The target is a YtkA-like domain-containing protein from Paenibacillus, and the sequence used here may be a single domain of it.

Target sequence: MFNNKSKLIVLTMAIGAMLLAGCGNSSSAGGGHEGHAGHGSSDKQDSKNEMPAMIKVNLQVPEEVKINEAVTISAQVTQEEKAVNDADKVEFELWLDGADHEKIEGKLTKDGTYQIEKTFDKAGTYTVISHVTARDMHSMPKKQFTVK

Starting binder, a 94-residue minibinder: EKFLFANQINADYYNSKNLRPKVDGNKLTVYLKDGDKEGPPVTGTFDEEAKDPVPLRPEASRTVTVAGKTYRLVLGGFKEDDEPVYYVIVYRLN

Computed backbone of the complex, before any changes:
Amino acid sequence: MFNNKSKLIVLTMAIGAMLLAGCGNSSSAGGGHEGHAGHGSSDKQDSKNEMPAMIKVNLQVPEEVKINEAVTISAQVTQEEKAVNDADKVEFELWLDGADHEKIEGKLTKDGTYQIEKTFDKAGTYTVISHVTARDMHSMPKKQFTVK
Amino acid sequence: EKFLFANQINADYYNSKNLRPKVDGNKLTVYLKDGDKEGPPVTGTFDEEAKDPVPLRPEASRTVTVAGKTYRLVLGGFKEDDEPVYYVIVYRLN
């Protein structure tokens, strides 16, 4: 579990494998349960489910942003450490504190990275949210940054 | 049962087509939506020691019925840069 991956991987490995249905608590039935209740029915037991692997969205903004210099803002979208190149939507919402919000569609470059280029003509504190919809999941990490 | 969708929730996420979340400190409450119908609240509390995504407490997997359909909701959370991050996973139980 590395710090840069721990948010993504744990769901896939720990939960999927060891949800071992064994914690289903319908286990009160001892051995024959599966042949008895599960056959042919779609809605069997809540405890047999494996949690889906969550998408990870790594929102990246340069540490220092200067007025009138183009910057790249990007969101890298992965699932199980694999690039998600077919997100349904990646939209960046940007604003200076107290100002109107701007929404800009991100462009896929490669390896699950969606980005915009933006030039800022006012100094101040900005907020960016990347709205990502992919794999029937929605994630919207947020960062603040300063334009000087 | 079938995975339907999942949402990550932060402080600025108040409503969606399918979910109405409420965040209050370390507590997440979620109302599942199906068209104009809204289900009962499902509430879980963030485990302040969690560093990886985990289910919220109390056991935050709950079956609800909305508009005649049955769903299972799993509420989870973890810390990212000392901030809680919440998520909701929804399964259809038809």
């Amino acid at each position: 579990m590395f710090n840069n991956k721990s948010k993504l991987i744990v769901l896939t490995m720990a939960i999927g494998a060891m949800l071992l249905a064994g914690c289903g608590n319908s286990s009160s039935a001892g051995g024959g349960h599966e042949g008895h209740a599960g056959h042919g029915s779609s809605d069997k037991q809540d405890s047999k489910n494996e949690m889906p692997a969550m998408i990870k969205v790594n929102l990246q903004v340069p540490e220092e942003v200067k007025i009138n210099e183009a910057v790249t803002i990007s969101a890298q979208v992965t699932q199980e450490e694999k690039a998600v190149n077919d997100a349904d939507k990646v939209e960046f919402e940007l604003w200076l504190d107290g100002a109107d919000h701007e929404k800009i569609e991100g462009k896929l470059t490669k390896d699950g990275t969606y980005q915009i280029e933006k030039t800022f003509d006012k100094a101040g504190t900005y907020t960016v949210i990347s709205h990502v919809t992919a794999r029937d999941m929605h994630s919207m990490p947020k960062k603040q940054f300063t334009v000087k | 049962e079938k995975f339907l969708f999942a949402n990550q929730i932060n402080a600025d996420y108040y409503n969606s087509k399918n979910l109405r979340p409420k965040v209050d400190g370390n507590k997440l409450t979620v109302y599942l939506k199906d068209g104009d119908k809204e289900g009962p609240p499902v509430t879980g509390t963030f485990d302040e020691e969690a560093k990886d995504p985990v289910p919220l407490r109390p056991e935050a997997s709950r079956t609800v019925t909305v508009a005649g359909k049955t769903y299972r909701l799993v509420l989870g959370g973890f810390k990212e840069d000392d901030e809680p991050v919440y998520y909701v996973i929804v399964y259809r139980l038809n």

The site on the target comprises strand residues Met137, His138, Ser139 and Lys142, with loop residues Ile15, Asn49 to Pro52, Met54, Arg135, Asp136 and Met140. All structures and binding outcomes here are computed, and none has been measured. Each step edits the baseline, the best binder so far, and is compared with it.

Step 1, p.Asn10Val, renders the binder less potent in predicted binding. The edit replaces a polar amide on binder strand 1 with a branched hydrophobic side chain. Neither version can be placed reliably on the target, so contacts cannot explain the drop. Asn10 stays.

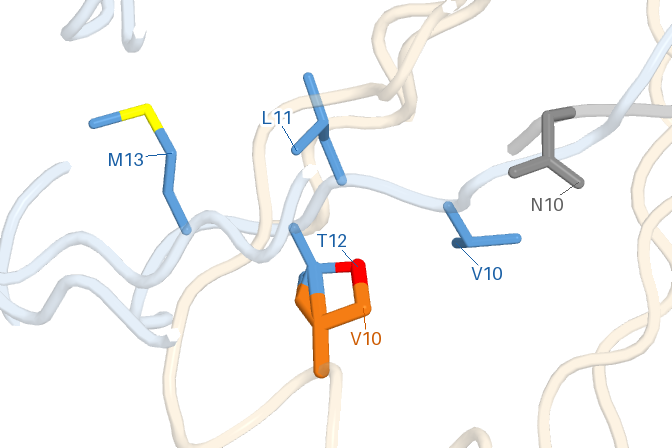
Binder edit p.Asn10Val, with the old binder laid onto the new pose, the old side chain gray, the new one orange, and target Val10, Leu11, Thr12 and Met13 blue. Only one of the repeated predictions is pictured each time, with dashes for its possible hydrogen bonds; some don't hold up in repeat predictions, and the text doesn't count them.

In step 2, p.Gln8Asn leaves the modelled binder about as sticky toward the target as before. This strand 1 side chain keeps its amide and shortens by a methylene. The placement is uncertain with either residue, so the tie says little about which length fits. The starting design remains the baseline.

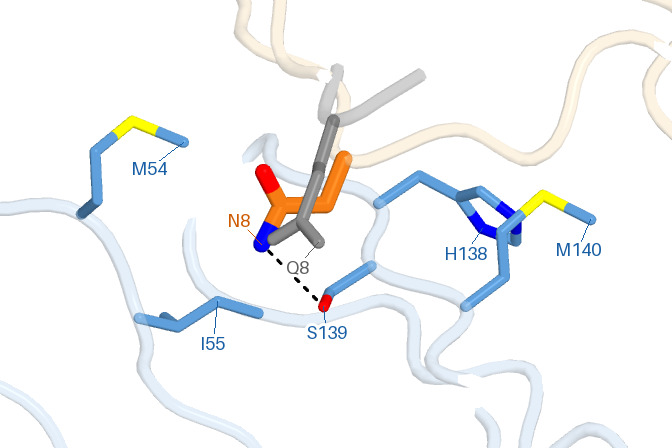
Binder edit p.Gln8Asn with target Met54, His138, Ser139 and Met140.

For predicted binding, p.Tyr91Ala in step 3 is beneficial. With tyrosine at this strand 7 position, the binder has no well-defined docking. With alanine it does, and the small methyl group rests against target Met51. A plausible inference is that the bulky phenol ring keeps this target loop from approaching the strand. Ala91 is carried forward.

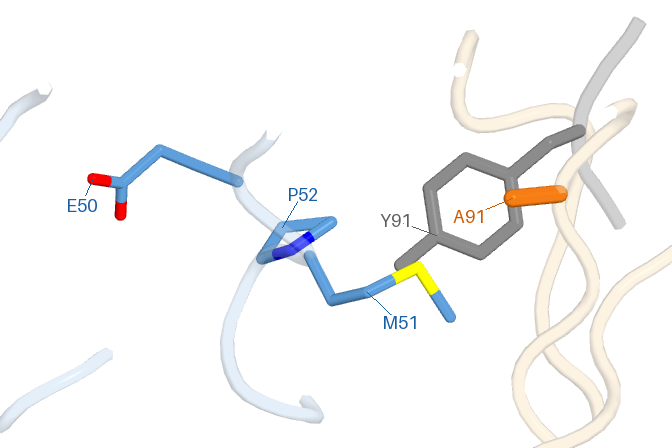
Binder edit p.Tyr91Ala with target Glu50, Met51 and Pro52.

Note on step 4, p.Ala6His: predicted binding goes down sharply. In the baseline, binder Ala6 on strand 1 makes backbone-to-backbone hydrogen bonds with target Asp136 and His138 and lies against Met137, the pattern of strands pairing edge to edge. With histidine, no dependable complex emerges. The imidazole ring may be too large for the backbones to meet. Ala6 stays.

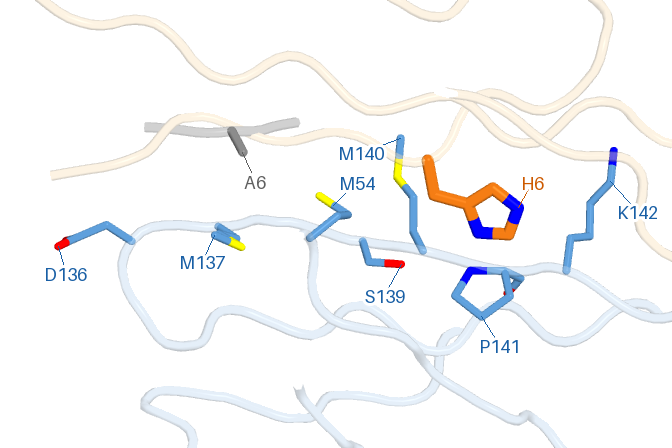
Binder edit p.Ala6His, laid onto the baseline pose, with target Asp136, Met137, Ser139 and Met140.

Step 5, p.Ala6Phe, renders the binder far less potent in computed binding. The close fit of alanine against target Met137 gives way to an uncertain placement. Phenylalanine is often a good partner for methionine, so the trouble here is more likely size than polarity. The baseline is unchanged.

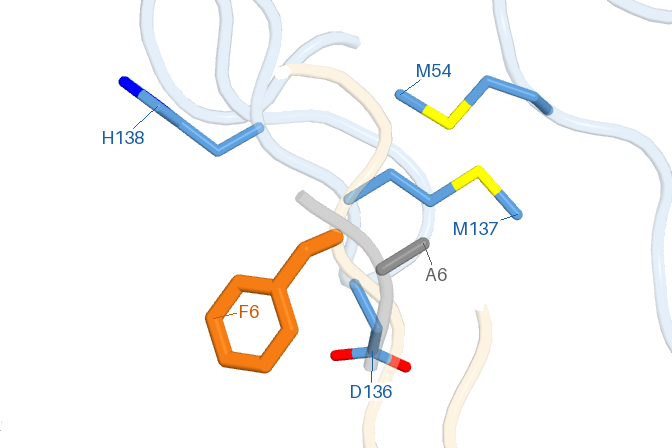
Binder edit p.Ala6Phe, laid onto the baseline pose, with target Met54, Asp136, Met137 and His138.

In step 6, p.Phe5Lys is predicted to make the binder much less sticky. Binder Phe5 only grazes target Asp136, yet the lysine variant has no reliable docking. So light a contact does not explain the loss. The ring may instead support the binder's own fold around strand 1, which a flexible, charged side chain would do poorly. Phe5 is kept.

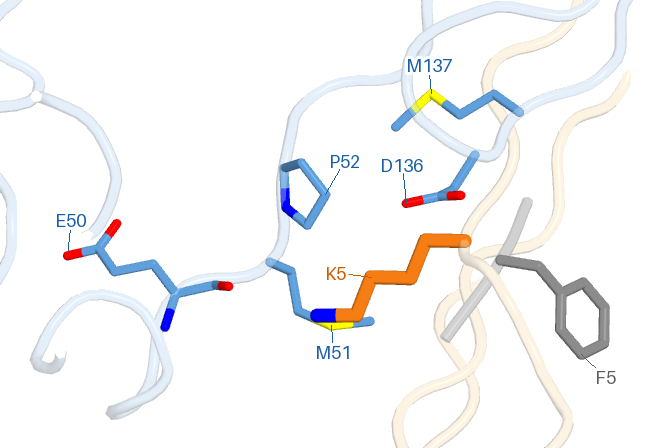
Binder edit p.Phe5Lys, laid onto the baseline pose, with target Met51, Pro52, Asp136 and Met137.

For modelled binding, p.Leu4Tyr in step 7 is strongly detrimental. Binder Leu4, also on strand 1, makes only marginal contact with target Asp136, and with tyrosine the complex becomes ill-defined. The contacts offer no clear cause, though a rigid ring with a hydroxyl may fit badly in the space leucine occupies. Leu4 stays.

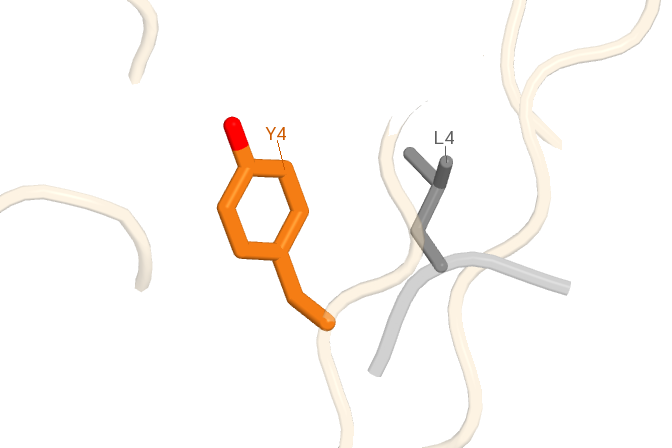
Binder edit p.Leu4Tyr, laid onto the baseline pose, with no target residue close enough to be drawn.

Note on step 8, p.Val90Asn: expected binding falls steeply. Binder Val90 on strand 7 just brushes target Met51, while the asparagine variant cannot be placed with confidence. Valine favors strand geometry much more than asparagine does, so the edit may unsettle the strand that presents binder Ile89 and Ala91 to that methionine. Val90 is retained.

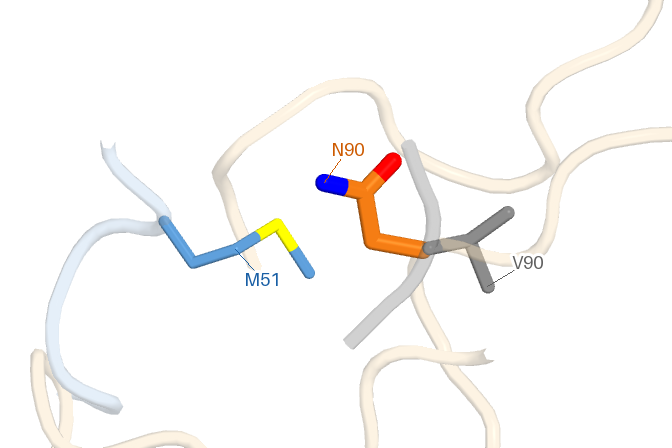
Binder edit p.Val90Asn, laid onto the baseline pose, with target Met51.

Step 9, p.Ala6Val, renders the binder far less potent in predicted binding. The backbone pairing that alanine makes with target Asp136 and His138 is no longer reliably modelled. Valine is hydrophobic, suits strands and is smaller than either ring tried here, which suggests that even modest branching crowds the position. The edit is dropped.

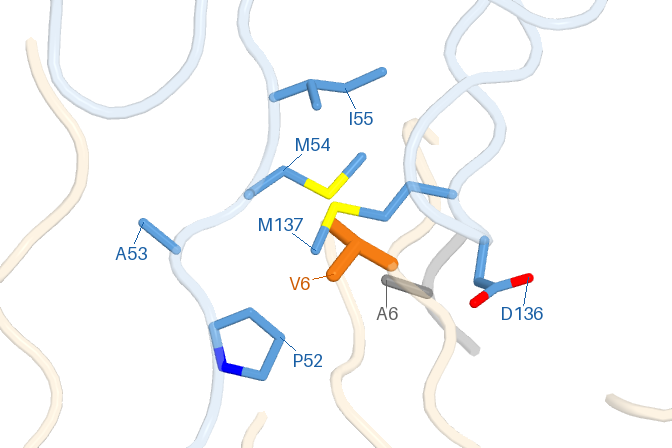
Binder edit p.Ala6Val, laid onto the baseline pose, with target Pro52, Met54, Asp136 and Met137.

In step 10, p.Leu4Lys makes the modelled binder much less sticky. Leucine sits at the fringe of target Asp136, where a positive charge could in principle form a salt bridge, but the lysine variant finds no trustworthy pose. Taken with the tyrosine result, this hints at a structural need for an aliphatic, uncharged side chain. The baseline keeps Leu4.

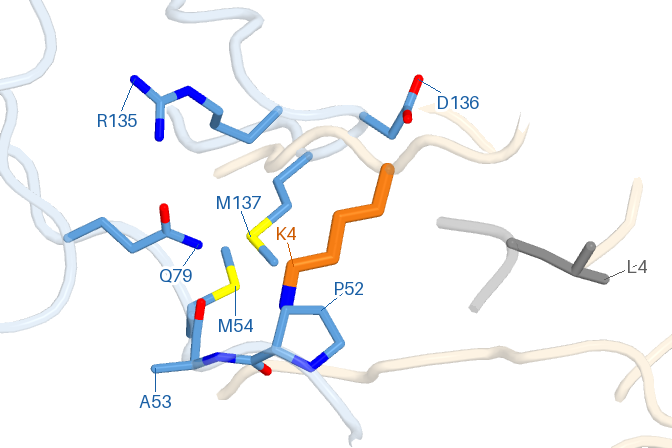
Binder edit p.Leu4Lys, laid onto the baseline pose, with target Pro52, Arg135, Asp136 and Met137.

For computed binding, p.Gln8Ile in step 11 is detrimental. Binder Gln8 pairs its backbone with target His138, lies against and hydrogen bonds to Ser139, and also bonds to the backbone of Met140. With isoleucine the docking is uncertain. Its side chain cannot form hydrogen bonds, which probably matters beside this polar part of the target. Gln8 stays.

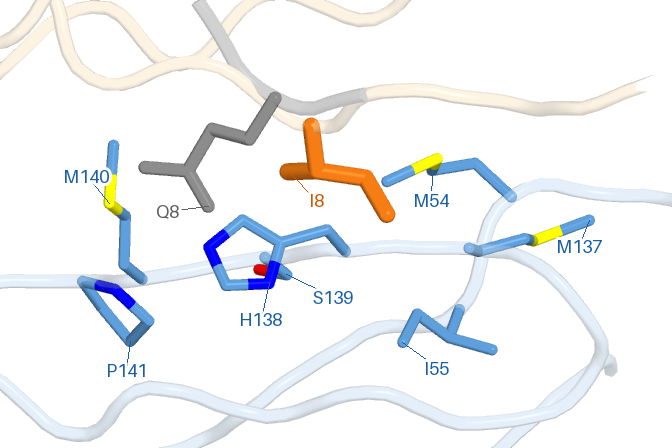
Binder edit p.Gln8Ile, laid onto the baseline pose, with target Met137, His138, Ser139 and Met140.

Note on step 12, p.Ile89Phe: predicted binding goes up. Binder Ile89 on strand 7 contacts target Met51, whereas phenylalanine reaches Met13 and Met54 as well. Flexible, sulfur-containing methionine side chains settle well against aromatic rings, so broader packing is a likely reason. The pose also shifts, and the gain may not be wholly local. Phe89 joins Ala91 in the baseline.

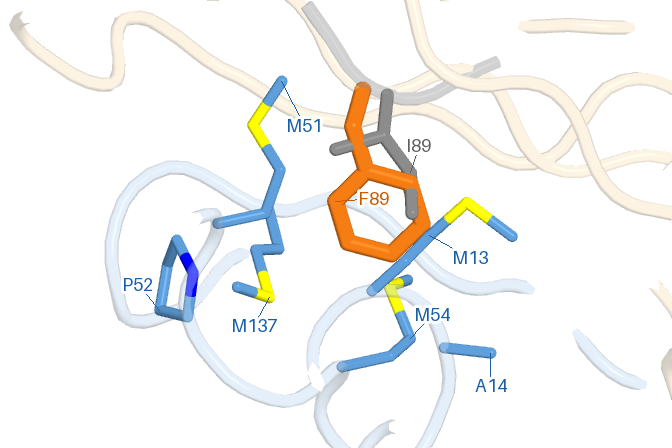
Binder edit p.Ile89Phe, with the old binder laid onto the new pose, beside target Met13, Met51 and Met54.

Step 13, p.Tyr13Asp, renders the binder far less potent in modelled binding. Tyr13, in a binder loop, lies against target Ile129 and Met140 and hydrogen bonds to the Met140 backbone. Aspartate only skims target Ile129 and His131, in a shifted pose. A short, charged side chain presumably cannot cover this hydrophobic patch as the ring does. Tyr13 is kept.

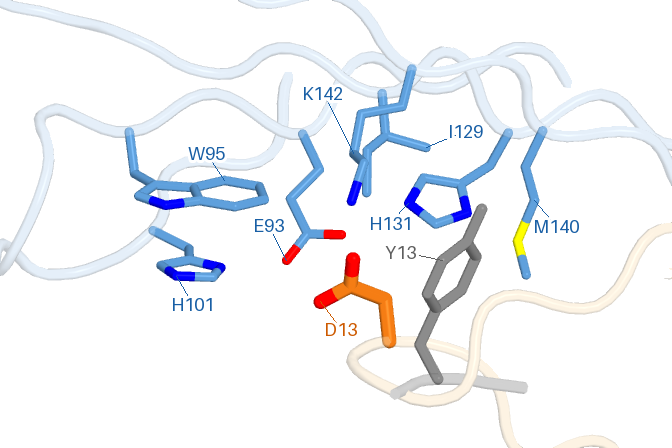
Binder edit p.Tyr13Asp with target Ile129, His131, Met140 and Lys142.

In step 14, p.Phe5Leu is expected to leave the binder much less sticky. Phenylalanine still has only a glancing contact with target Asp136, and the leucine variant loses the defined docking. The contacts again leave this unexplained. Since both lysine and leucine fare badly, the ring's size or shape may matter beyond hydrophobicity. Phe5 stays.

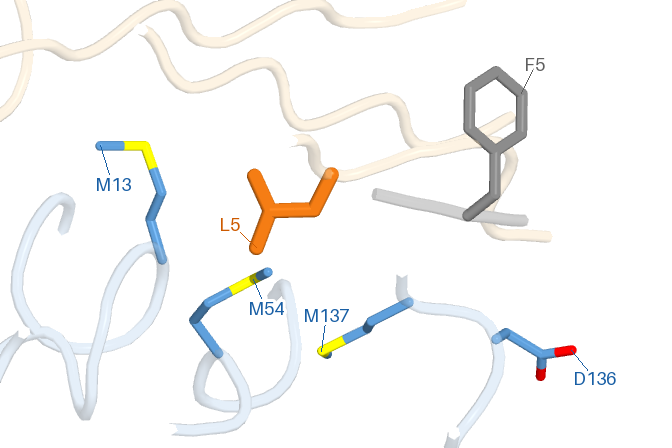
Binder edit p.Phe5Leu, laid onto the baseline pose, with target Met13, Met54, Asp136 and Met137.

For predicted binding, p.Tyr87Glu in step 15 is beneficial. Both side chains at this strand 7 position rest against target Met54, glutamate presumably through its methylene groups. The pose shifts, and binder Gln8 loses its hydrogen bond to the target Met140 backbone. These contacts do not account for the gain, although removing a bulky ring may let the binder seat differently. Glu87 is carried forward.

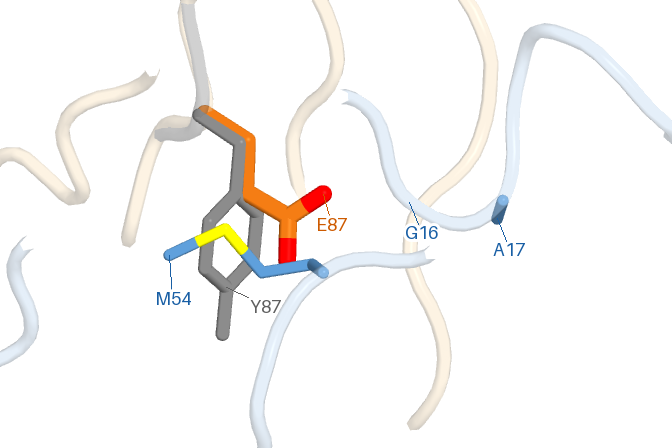
Binder edit p.Tyr87Glu, with the old binder laid onto the new pose, beside target Gly16, Ala17 and Met54.

Note on step 16, p.Ala6Thr: computed binding drops a long way. Binder Ala6 still pairs with target Asp136 and His138 and sits against Met137, while threonine yields no reliable placement. Threonine branches like valine, and its hydroxyl offers no rescue, consistent with a tight limit on size. The baseline is unchanged.

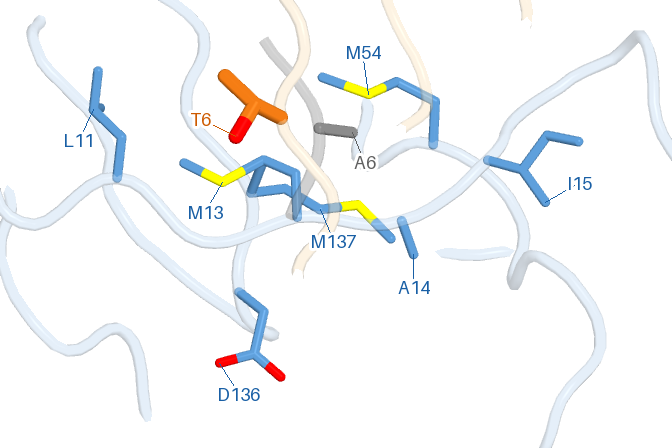
Binder edit p.Ala6Thr, laid onto the baseline pose, with target Ile15, Met54, Asp136 and Met137.

The top-ranked variant in the series is p.Tyr87Glu/p.Ile89Phe/p.Tyr91Ala. It is predicted to bind far better than the starting design, and its modelled interface is confident.

Final sequence: EKFLFANQINADYYNSKNLRPKVDGNKLTVYLKDGDKEGPPVTGTFDEEAKDPVPLRPEASRTVTVAGKTYRLVLGGFKEDDEPVYEVFVARLN

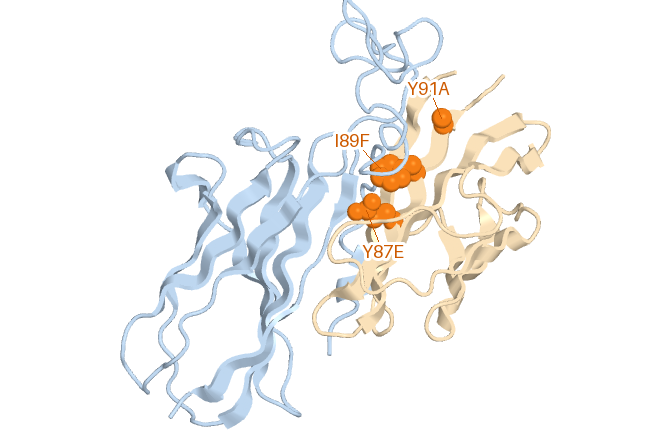
The whole final complex, with the target pale blue, the binder pale orange, and binder Glu87, Phe89 and Ala91 as orange spheres.

For this target, the predictions favor a binder that pairs a strand with target Asp136 to His138 and covers the nearby methionines. Binder positions 6 and 8 carry the pairing. Position 6 favors alanine over every larger residue tried. Position 8 favors a side chain able to hydrogen bond to target Ser139, as glutamine does; asparagine ties with it, but is tested only in a poorly docked design. On either side, binder Phe3 lies against target Pro52 and Asp136, and binder Tyr13 supplies a ring for target Met140.

The rest of the predicted interface centers on target Met51 and Met54. It favors a small residue at binder position 91, which shares Met51 with binder Val74, an aromatic ring at 89 that spans both methionines, and glutamate over tyrosine at 87.

Within the binder, the predictions argue against bulk at 6 and 91, isoleucine at 8, valine at 10 and aspartate at 13. They also favor keeping Leu4, Phe5 and Val90, which hardly contact the target yet tolerate none of the replacements tried, perhaps because they hold the binding strands in shape.